# An antibody Fv against an ArsR-type helix-turn-helix protein

A glutamate stands out on a loop of this target, an HTH arsR-type domain-containing protein, within a site that spans both helices and strands.

Target sequence: MLASNIFFPELLAHTGQAASLLKAISNEHRLMILCTLQSGELSVGALNKSVSLSQSALSQHLAVLRKDNLVATRRDSQTIYYTIADERVLVLMQTLQTMFSQPEEKREMELS

Starting Fv: VH: EVQLVQSGAEVKKPGASVKVSCKASGYSFLFYRIHWVRQAPGQGLEWIGGILAIAELEVYRRKFQGRVTMTADTSTSTVYMELSSLRSEDTAVYYCARGDPYGAFDVWGQGTLVTVSS VL: DVQVTQSPSSLSASVGDRVTITCRSSQSVKRLPFRTTLSWYLHKPGKAPQLLIYEISNRASGVPDRFSGSGSGTDFTLTISSLQPEDFATYYCMQYSSHRATFGQGTKVEIK

Computed backbone of the complex, before any changes:
């Protein structure tokens, strides 16, 4: 059996960058923002529906993601759109989605 | 296995509305868009709009703005497309399709024939 | 609105022929950060459309090697290297950006 969890030398050289990335996404709200943005760009209004935060709280989380260049913005008229700007984020979100793929309703029924 | 199963064929009169359902199974419904595409007789494929349930975001092709409404019921993993003020040119087969993370429509429903005739 | 134009509208070819269908989008296709893409579909009467090529050049699962996609910017090509009897169908390209899709007019491929 091959050991699939052995660290490669290149990862060891980038542990600080990896930790910074993980810290930026280790918040429930920021994780939900990133999961939602996997479907492409969204306005602040659309993101706010997915996370149920005040505008100021959402702006603070977006600022964290923007500071680490995990998201990018563009302006279309009076609307600002956010999108994922880092390929590693897309890979991480897809991985998490695979790990938690079973629907909550189905899981609840099976446990009952 | 990923599946999209649509409601059955409909016959409507001009001026009426139609509501077509698309039930999703086998994947994380909330995080994938569902799109609606139609094909009228002798015509090509025409995108109508799409919905992302978790963000409650509906985006419609401009020519359908004001006549189409897309909704999602997360408890049943079902998307609905309602088209109002029907005309004879709305006669078509209506498909739902899942948009993958790259924007391609990778899974399609079986299609729903909507016939609008007087 | 994005406009997508296919060429030709129809063609007749023999089994074994190399077939080329072109697609031109009024909007340039870019991957990140504000994702846009182009994909190709096969559609036979009485069946749902089927994804052939995603993200310009990647074959979908189960699609034979004779199908290939290429292009960049605004100009894209679907090639069938050796036409088979089951390839009689109408082919569509689709441009996707900002949550909106635009299909080309379609190219009907008739086997002689």
């Amino acid at each position: 059996m091959l050991a699939s969890n052995i660290f490669f030398p290149e990862l060891l050289a980038h542990t600080g960058q990896a930790a910074s990335l993980l810290k930026a996404i280790s918040n429930e709200h920021r994780l939900m923002i990133l999961c939602t943005l996997q479907s492409g760009e969204l306005s602040v209004g659309a993101l706010n529906k997915s996370v149920s935060l005040s505008q100021s709280a959402l702006s603070q989380h977006l600022a964290v993601l923007r500071k680490d260049n995990l998201v990018a913005t563009r302006r279309d008229s009076q609307t600002i759109y956010y999108t994922i700007a880092d390929e590693r984020v897309l890979v991480l979100m897809q991985t998490l989605q695979t790990m938690f793929s079973q629907p909550e309703e189905k899981r609840e029924m099976e446990l009952s | 296995e990923v599946q999209l199963v649509q409601s059955g064929a409909e016959v409507k009169k001009p001026g009426a509305s139609v509501k077509v359902s698309c039930k999703a199974s086998g994947y994380s419904f909330l995080f994938y868009r569902i799109h609606w595409v139609r094909q009228a007789p002798g015509q090509g494929l025409e995108w109508i709009g799409g919905i992302l349930a978790i963000a409650e975001l509906e985006v419609y092709r401009r020519k359908f703005q004001g006549r189409v409404t897309m909704t999602a019921d997360t408890s049943t993993s079902t998307v609905y497309m309602e088209l109002s003020s029907l005309r004879s040119e709305d006669t078509a087969v209506y498909y739902c399709a899942r948009g993958d993370p790259y924007g391609a429509f990778d899974v399609w429903g079986q299609g729903t024939l909507v016939t609008v005739s007087s | 609105d994005v406009q997508v134009t296919q060429s030709p509208s129809s063609l007749s070819a023999s089994v074994g022929d190399r077939v080329t269908i072109t697609c031109r989008s009024s909007q340039s296709v870019k991957r990140l950060p504000f994702r846009t893409t182009l994909s190709w579909y096969l559609h036979k009467p009485g069946k749902a459309p089927q994804l052939l090529i995603y993200e310009i050049s990647n074959r979908a699962s189960g699609v034979p090697d004779r199908f290939s996609g290429s292009g960049s910017g605004t100009d894209f090509t679907l090639t069938i290297s050796s036409l088979q009897p089951e390839d009689f169908a109408t082919y569509y390209c689709m441009q996707y950006s900002s949550h909106r899709a635009t299909f080309g007019q379609g190219t009907k491929v008739e086997i002689k």

All structures and effects on binding described here are computed predictions, not laboratory measurements. Numbering runs sequentially along each chain, and binder residues are labelled VH or VL.

At the start, VH Phe31 lies against target Met32 and Cys35, while CDR-H2 meets the helix bearing target Ala46, Lys49 and Ser50. VL Phe34 covers the strands, and VL His99 hydrogen-bonds to the backbone of that glutamate, target Glu41. Each trial modifies the best design so far, the incumbent, and is judged against it.

## The target's helices and the Glu41 loop

Once glycine is put in place of VH Pro101, the binder is predicted to grip the target more loosely than the incumbent does. This CDR-H3 proline only grazes target Gln38 and Gln94, yet with glycine the complex cannot be placed reliably. The ring may matter by restraining the loop.

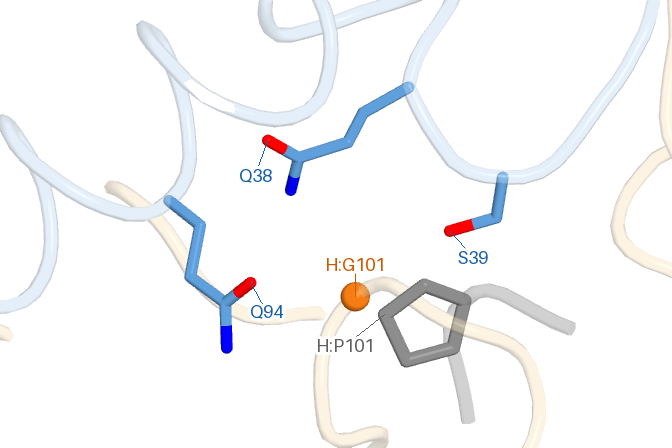
Glycine in place of VH Pro101 near target Gln38, Ser39 and Gln94, with the old residue gray, the new orange and the target blue. Throughout, dashed lines are the polar contacts of just the one model drawn; a bond that most other predictions lack is treated as absent in the text.

Together, tyrosine in place of VH Ile54 and valine in place of VH Pro101 push predicted binding upward, and both are carried forward. The isoleucine rests on target Ser50; the tyrosine also hydrogen-bonds to that serine's backbone and reaches target Met32. Valine settles against target Gln38 and Gln94. Fuller packing plausibly outweighs a lost salt bridge between VL Arg31 and target Glu87, though this trial cannot divide the credit.

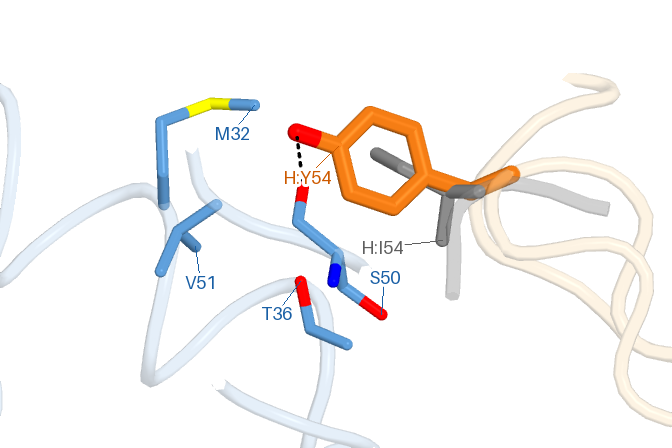
Tyrosine in place of VH Ile54, with target Met32, Thr36, Ser50 and Val51.

Should the binder carry aspartate in place of VL Ser98, its affinity is expected to fall. The CDR-L3 serine brushes target Glu41, and aspartate brings a second negative charge close to it, so repulsion is the likely cause. Farther away, VH Tyr54 loses its hold on target Ser50.

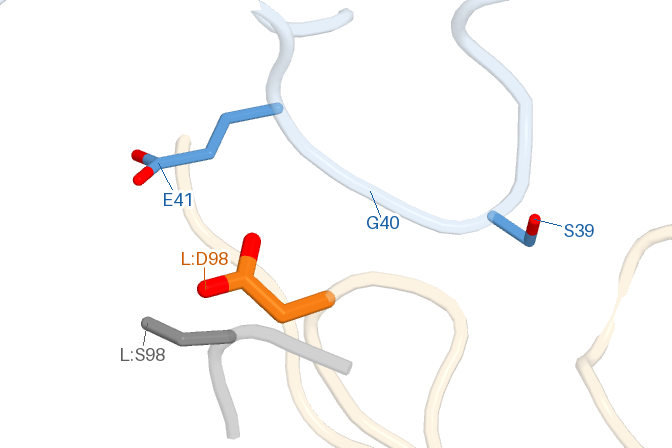
Aspartate in place of VL Ser98, with target Ser39, Gly40 and Glu41.

Consider alanine in place of VH Arg33 with isoleucine in place of VH Val101. The pair hurts predicted binding. Alanine gives up the arginine's light contact with target Ser39 and Leu42, while isoleucine extends beyond valine's partners to target Leu90, Met93 and Gln97. The Fv shifts, and VH Phe31 leaves target Met32. Wider contact at one position may cost fit elsewhere, but either mutation could be responsible.

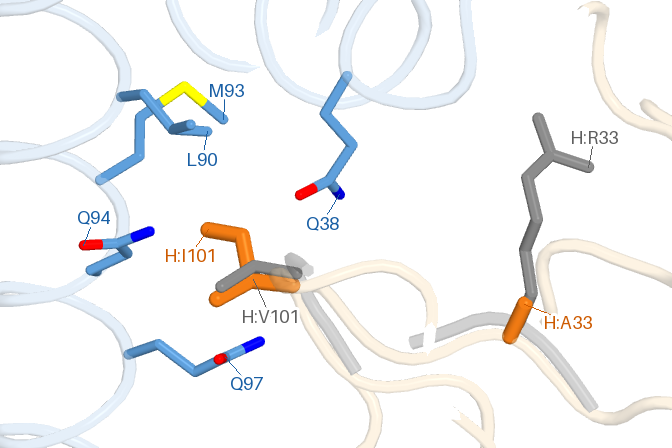
Isoleucine in place of VH Val101 and alanine in place of VH Arg33, with the old binder laid onto the new pose beside target Gln38, Leu90, Met93, Gln94 and Gln97.

## CDR-H2 and the surrounding loops

Introduced into this binder, valine in place of VH Leu52 is a predicted setback. Leucine skims target Thr36, Ser39 and Leu42, whereas the shorter valine keeps no stable contact. The Fv moves, again parting VH Phe31 from target Met32, which suggests that leucine's reach helps seat the binder.

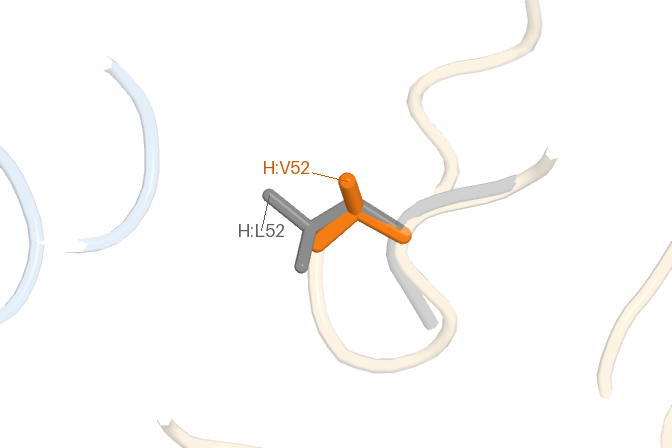
Valine in place of VH Leu52, with the old binder laid onto the new pose.

Modelling suggests that, with tyrosine in place of VH Ala55, the binder loses a great deal of affinity. Alanine sits just within reach of target Lys49 and Ser50, and tyrosine yields no trustworthy complex. There is probably too little room for a ring against this helix.

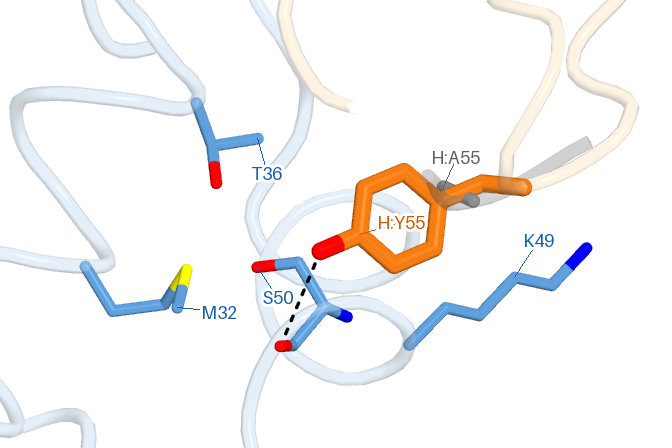
Tyrosine in place of VH Ala55, with target Met32, Thr36, Lys49 and Ser50.

Once lysine is put in place of VH Gly103 and serine in place of VL Thr36, the modelled grip is far looser than the incumbent's. Neither original residue, in CDR-H3 and CDR-L1 respectively, touches the target consistently, and the variant's placement is uncertain. The contacts do not explain the loss; altered loop shape is one possibility.

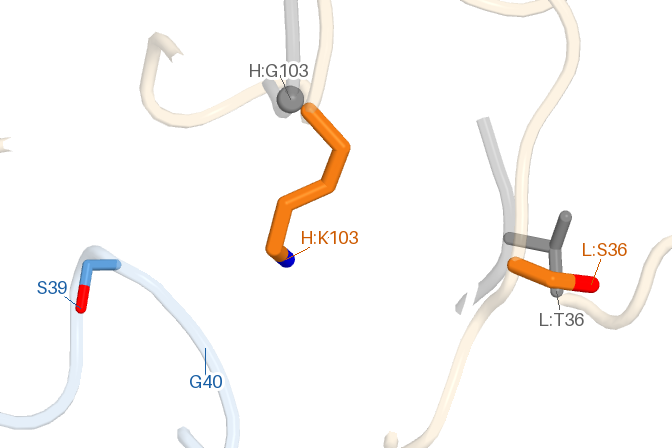
Lysine in place of VH Gly103 and serine in place of VL Thr36, with target Ser39 and Gly40.

Aspartate in place of VH Leu57 pushes computed binding upward and joins the incumbent. Leucine leans on target Ala46, whereas aspartate lies against target Leu42, and nearby VH Ala55 now packs on both. The smaller side chain may let CDR-H2 settle closer. Its charge could also suit the neighbourhood of target Lys49, although no salt bridge between them appears.

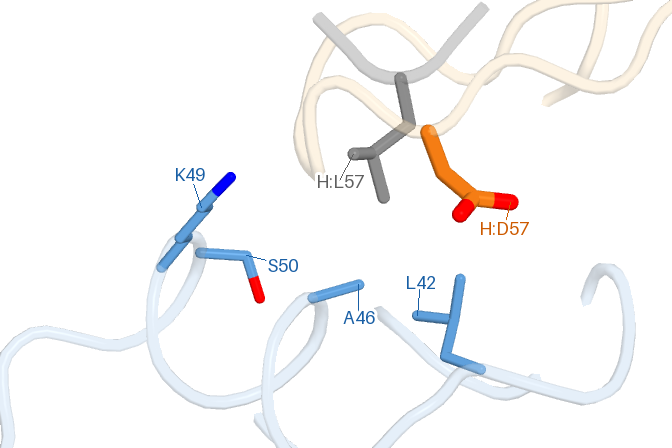
Aspartate in place of VH Leu57, with target Leu42, Ala46, Lys49 and Ser50.

Should the binder carry valine in place of VH Leu52 and methionine in place of VH Asp57, its predicted affinity falls steeply. In the incumbent, both original residues rest on target Leu42. Methionine preserves that contact, but valine loses it and the Fv shifts. This echoes the earlier trial of VH Val52 alone, while leaving methionine's share unknown.

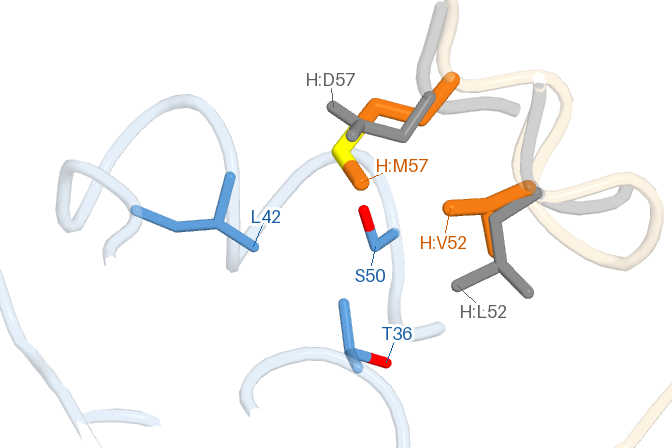
Methionine in place of VH Asp57 and valine in place of VH Leu52, with the old binder laid onto the new pose beside target Thr36, Leu42 and Ser50.

## From the helical face to the strands

Take alanine in place of VH Arg33 with leucine in place of VH Val101. The combination hurts predicted binding badly. The incumbent's arginine grazes target Ser39, Glu41 and Leu42, and its valine fits against target Gln38 and Gln94. The variant has no dependable binding geometry. Both trials that remove this arginine also enlarge the valine, so the two effects remain entangled.

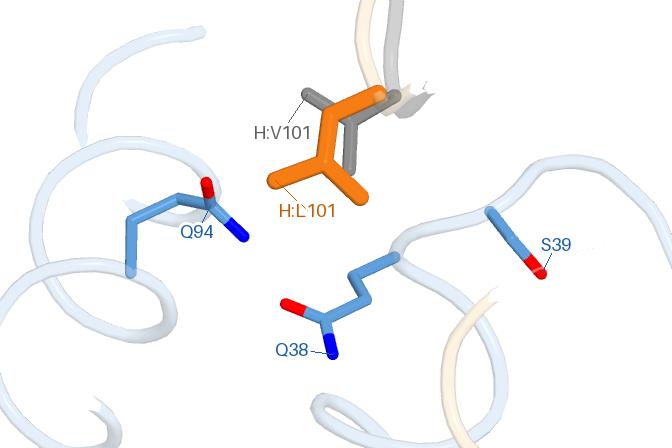
Leucine in place of VH Val101, with the variant laid onto the earlier pose beside target Gln38, Ser39 and Gln94.

Introduced together, alanine in place of VH Val101 and asparagine in place of VL Phe34 are a large setback for modelled binding. The CDR-L1 phenylalanine spreads over target Glu41 and two strand segments, Ala72 to Arg74 and Tyr81 to Thr83. Asparagine retains only target Glu41, alanine keeps target Gln38 but loses Gln94, and the Fv moves. Uncovering the strands is a plausible cost, though it is not isolated here.

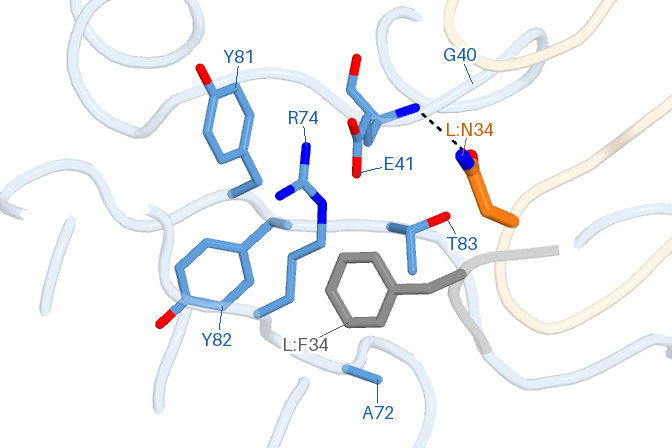
Asparagine in place of VL Phe34, with target Glu41, Ala72, Arg74, Tyr81 and Thr83.

Modelling suggests that, with isoleucine back in place of VH Tyr54, the binder gains affinity, and this becomes the incumbent. Isoleucine keeps target Met32 and Ser50 but gives up target Thr36 and the backbone hydrogen bond. Meanwhile VH Glu56 comes against target Lys49. Compact nonpolar packing seems sufficient here. The reversal hints that VH Val101 drove the earlier paired gain, although the background now includes VH Asp57.

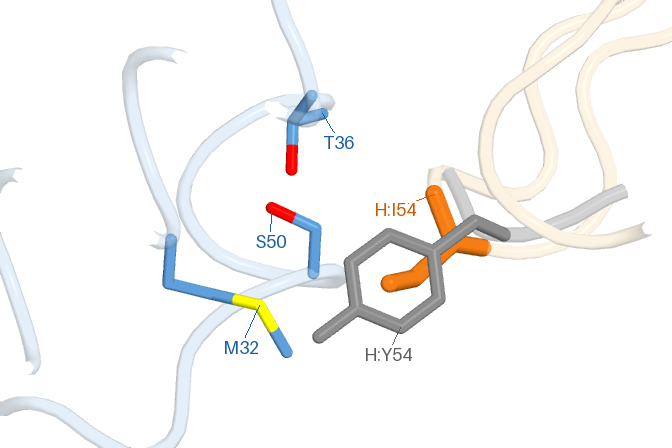
Isoleucine in place of VH Tyr54, with target Met32, Thr36 and Ser50.

Once histidine is put in place of VL Phe34, the binder is expected to hold on more loosely than the incumbent. Histidine hydrogen-bonds to target Glu41, but on the strands it covers only target Arg74 and Thr83. VL Arg35 also loses a salt bridge to target Glu87. A smaller polar ring apparently cannot replace phenylalanine's broad nonpolar face.

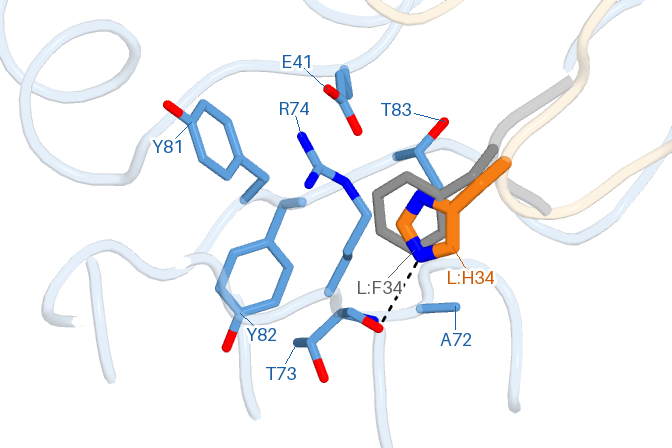
Histidine in place of VL Phe34, with target Glu41, Ala72, Arg74, Tyr81 and Thr83.

Methionine in place of VL Ser98 leaves predicted binding basically where it is, so the incumbent stays. Serine's glancing touch on target Glu41 becomes fuller packing, with no evident benefit. Set beside the aspartate result, this suggests that charge matters more than size here.

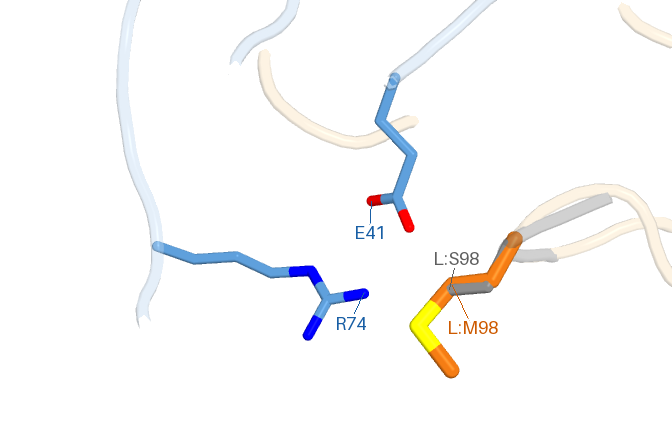
Methionine in place of VL Ser98, with target Glu41 and Arg74.

## The interface as a whole

The best design differs from the start by aspartate in place of VH Leu57 and valine in place of VH Pro101. It is predicted to bind far better, with a confidently modelled interface.

Its sequence: VH: EVQLVQSGAEVKKPGASVKVSCKASGYSFLFYRIHWVRQAPGQGLEWIGGILAIAEDEVYRRKFQGRVTMTADTSTSTVYMELSSLRSEDTAVYYCARGDVYGAFDVWGQGTLVTVSS VL: DVQVTQSPSSLSASVGDRVTITCRSSQSVKRLPFRTTLSWYLHKPGKAPQLLIYEISNRASGVPDRFSGSGSGTDFTLTISSLQPEDFATYYCMQYSSHRATFGQGTKVEIK

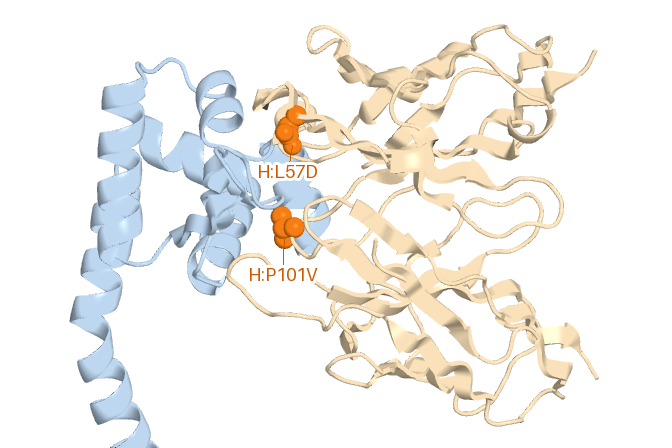
The whole final complex, with the target pale blue, the binder pale orange and side chains that differ from the start as orange spheres.

The predictions favor a broad nonpolar ring on the target's strands, supplied by VL Phe34. On the helical side, they favor VH Phe31 and a compact hydrophobe, VH Ile54, around target Met32, with modestly sized VH Val101 against target Gln38. Target Leu42 is best met by the reach of VH Leu52, a small VH Ala55 and a short, acidic VH Asp57.

Polar contacts, untested by mutation, complete the model: VH Tyr32 with target Gln94 and Gln97, VH Glu56 with target Lys49, VL Arg35 with target Glu87, and VL His99 with the backbone of target Glu41.

The predictions argue against an acid at VL 98, a smaller polar residue at VL 34, bulk at VH 55, shortening VH 52 and glycine at VH 101. More tentatively, since these change only in paired trials, they favor retaining VH Arg33, VH Gly103 and VL Thr36.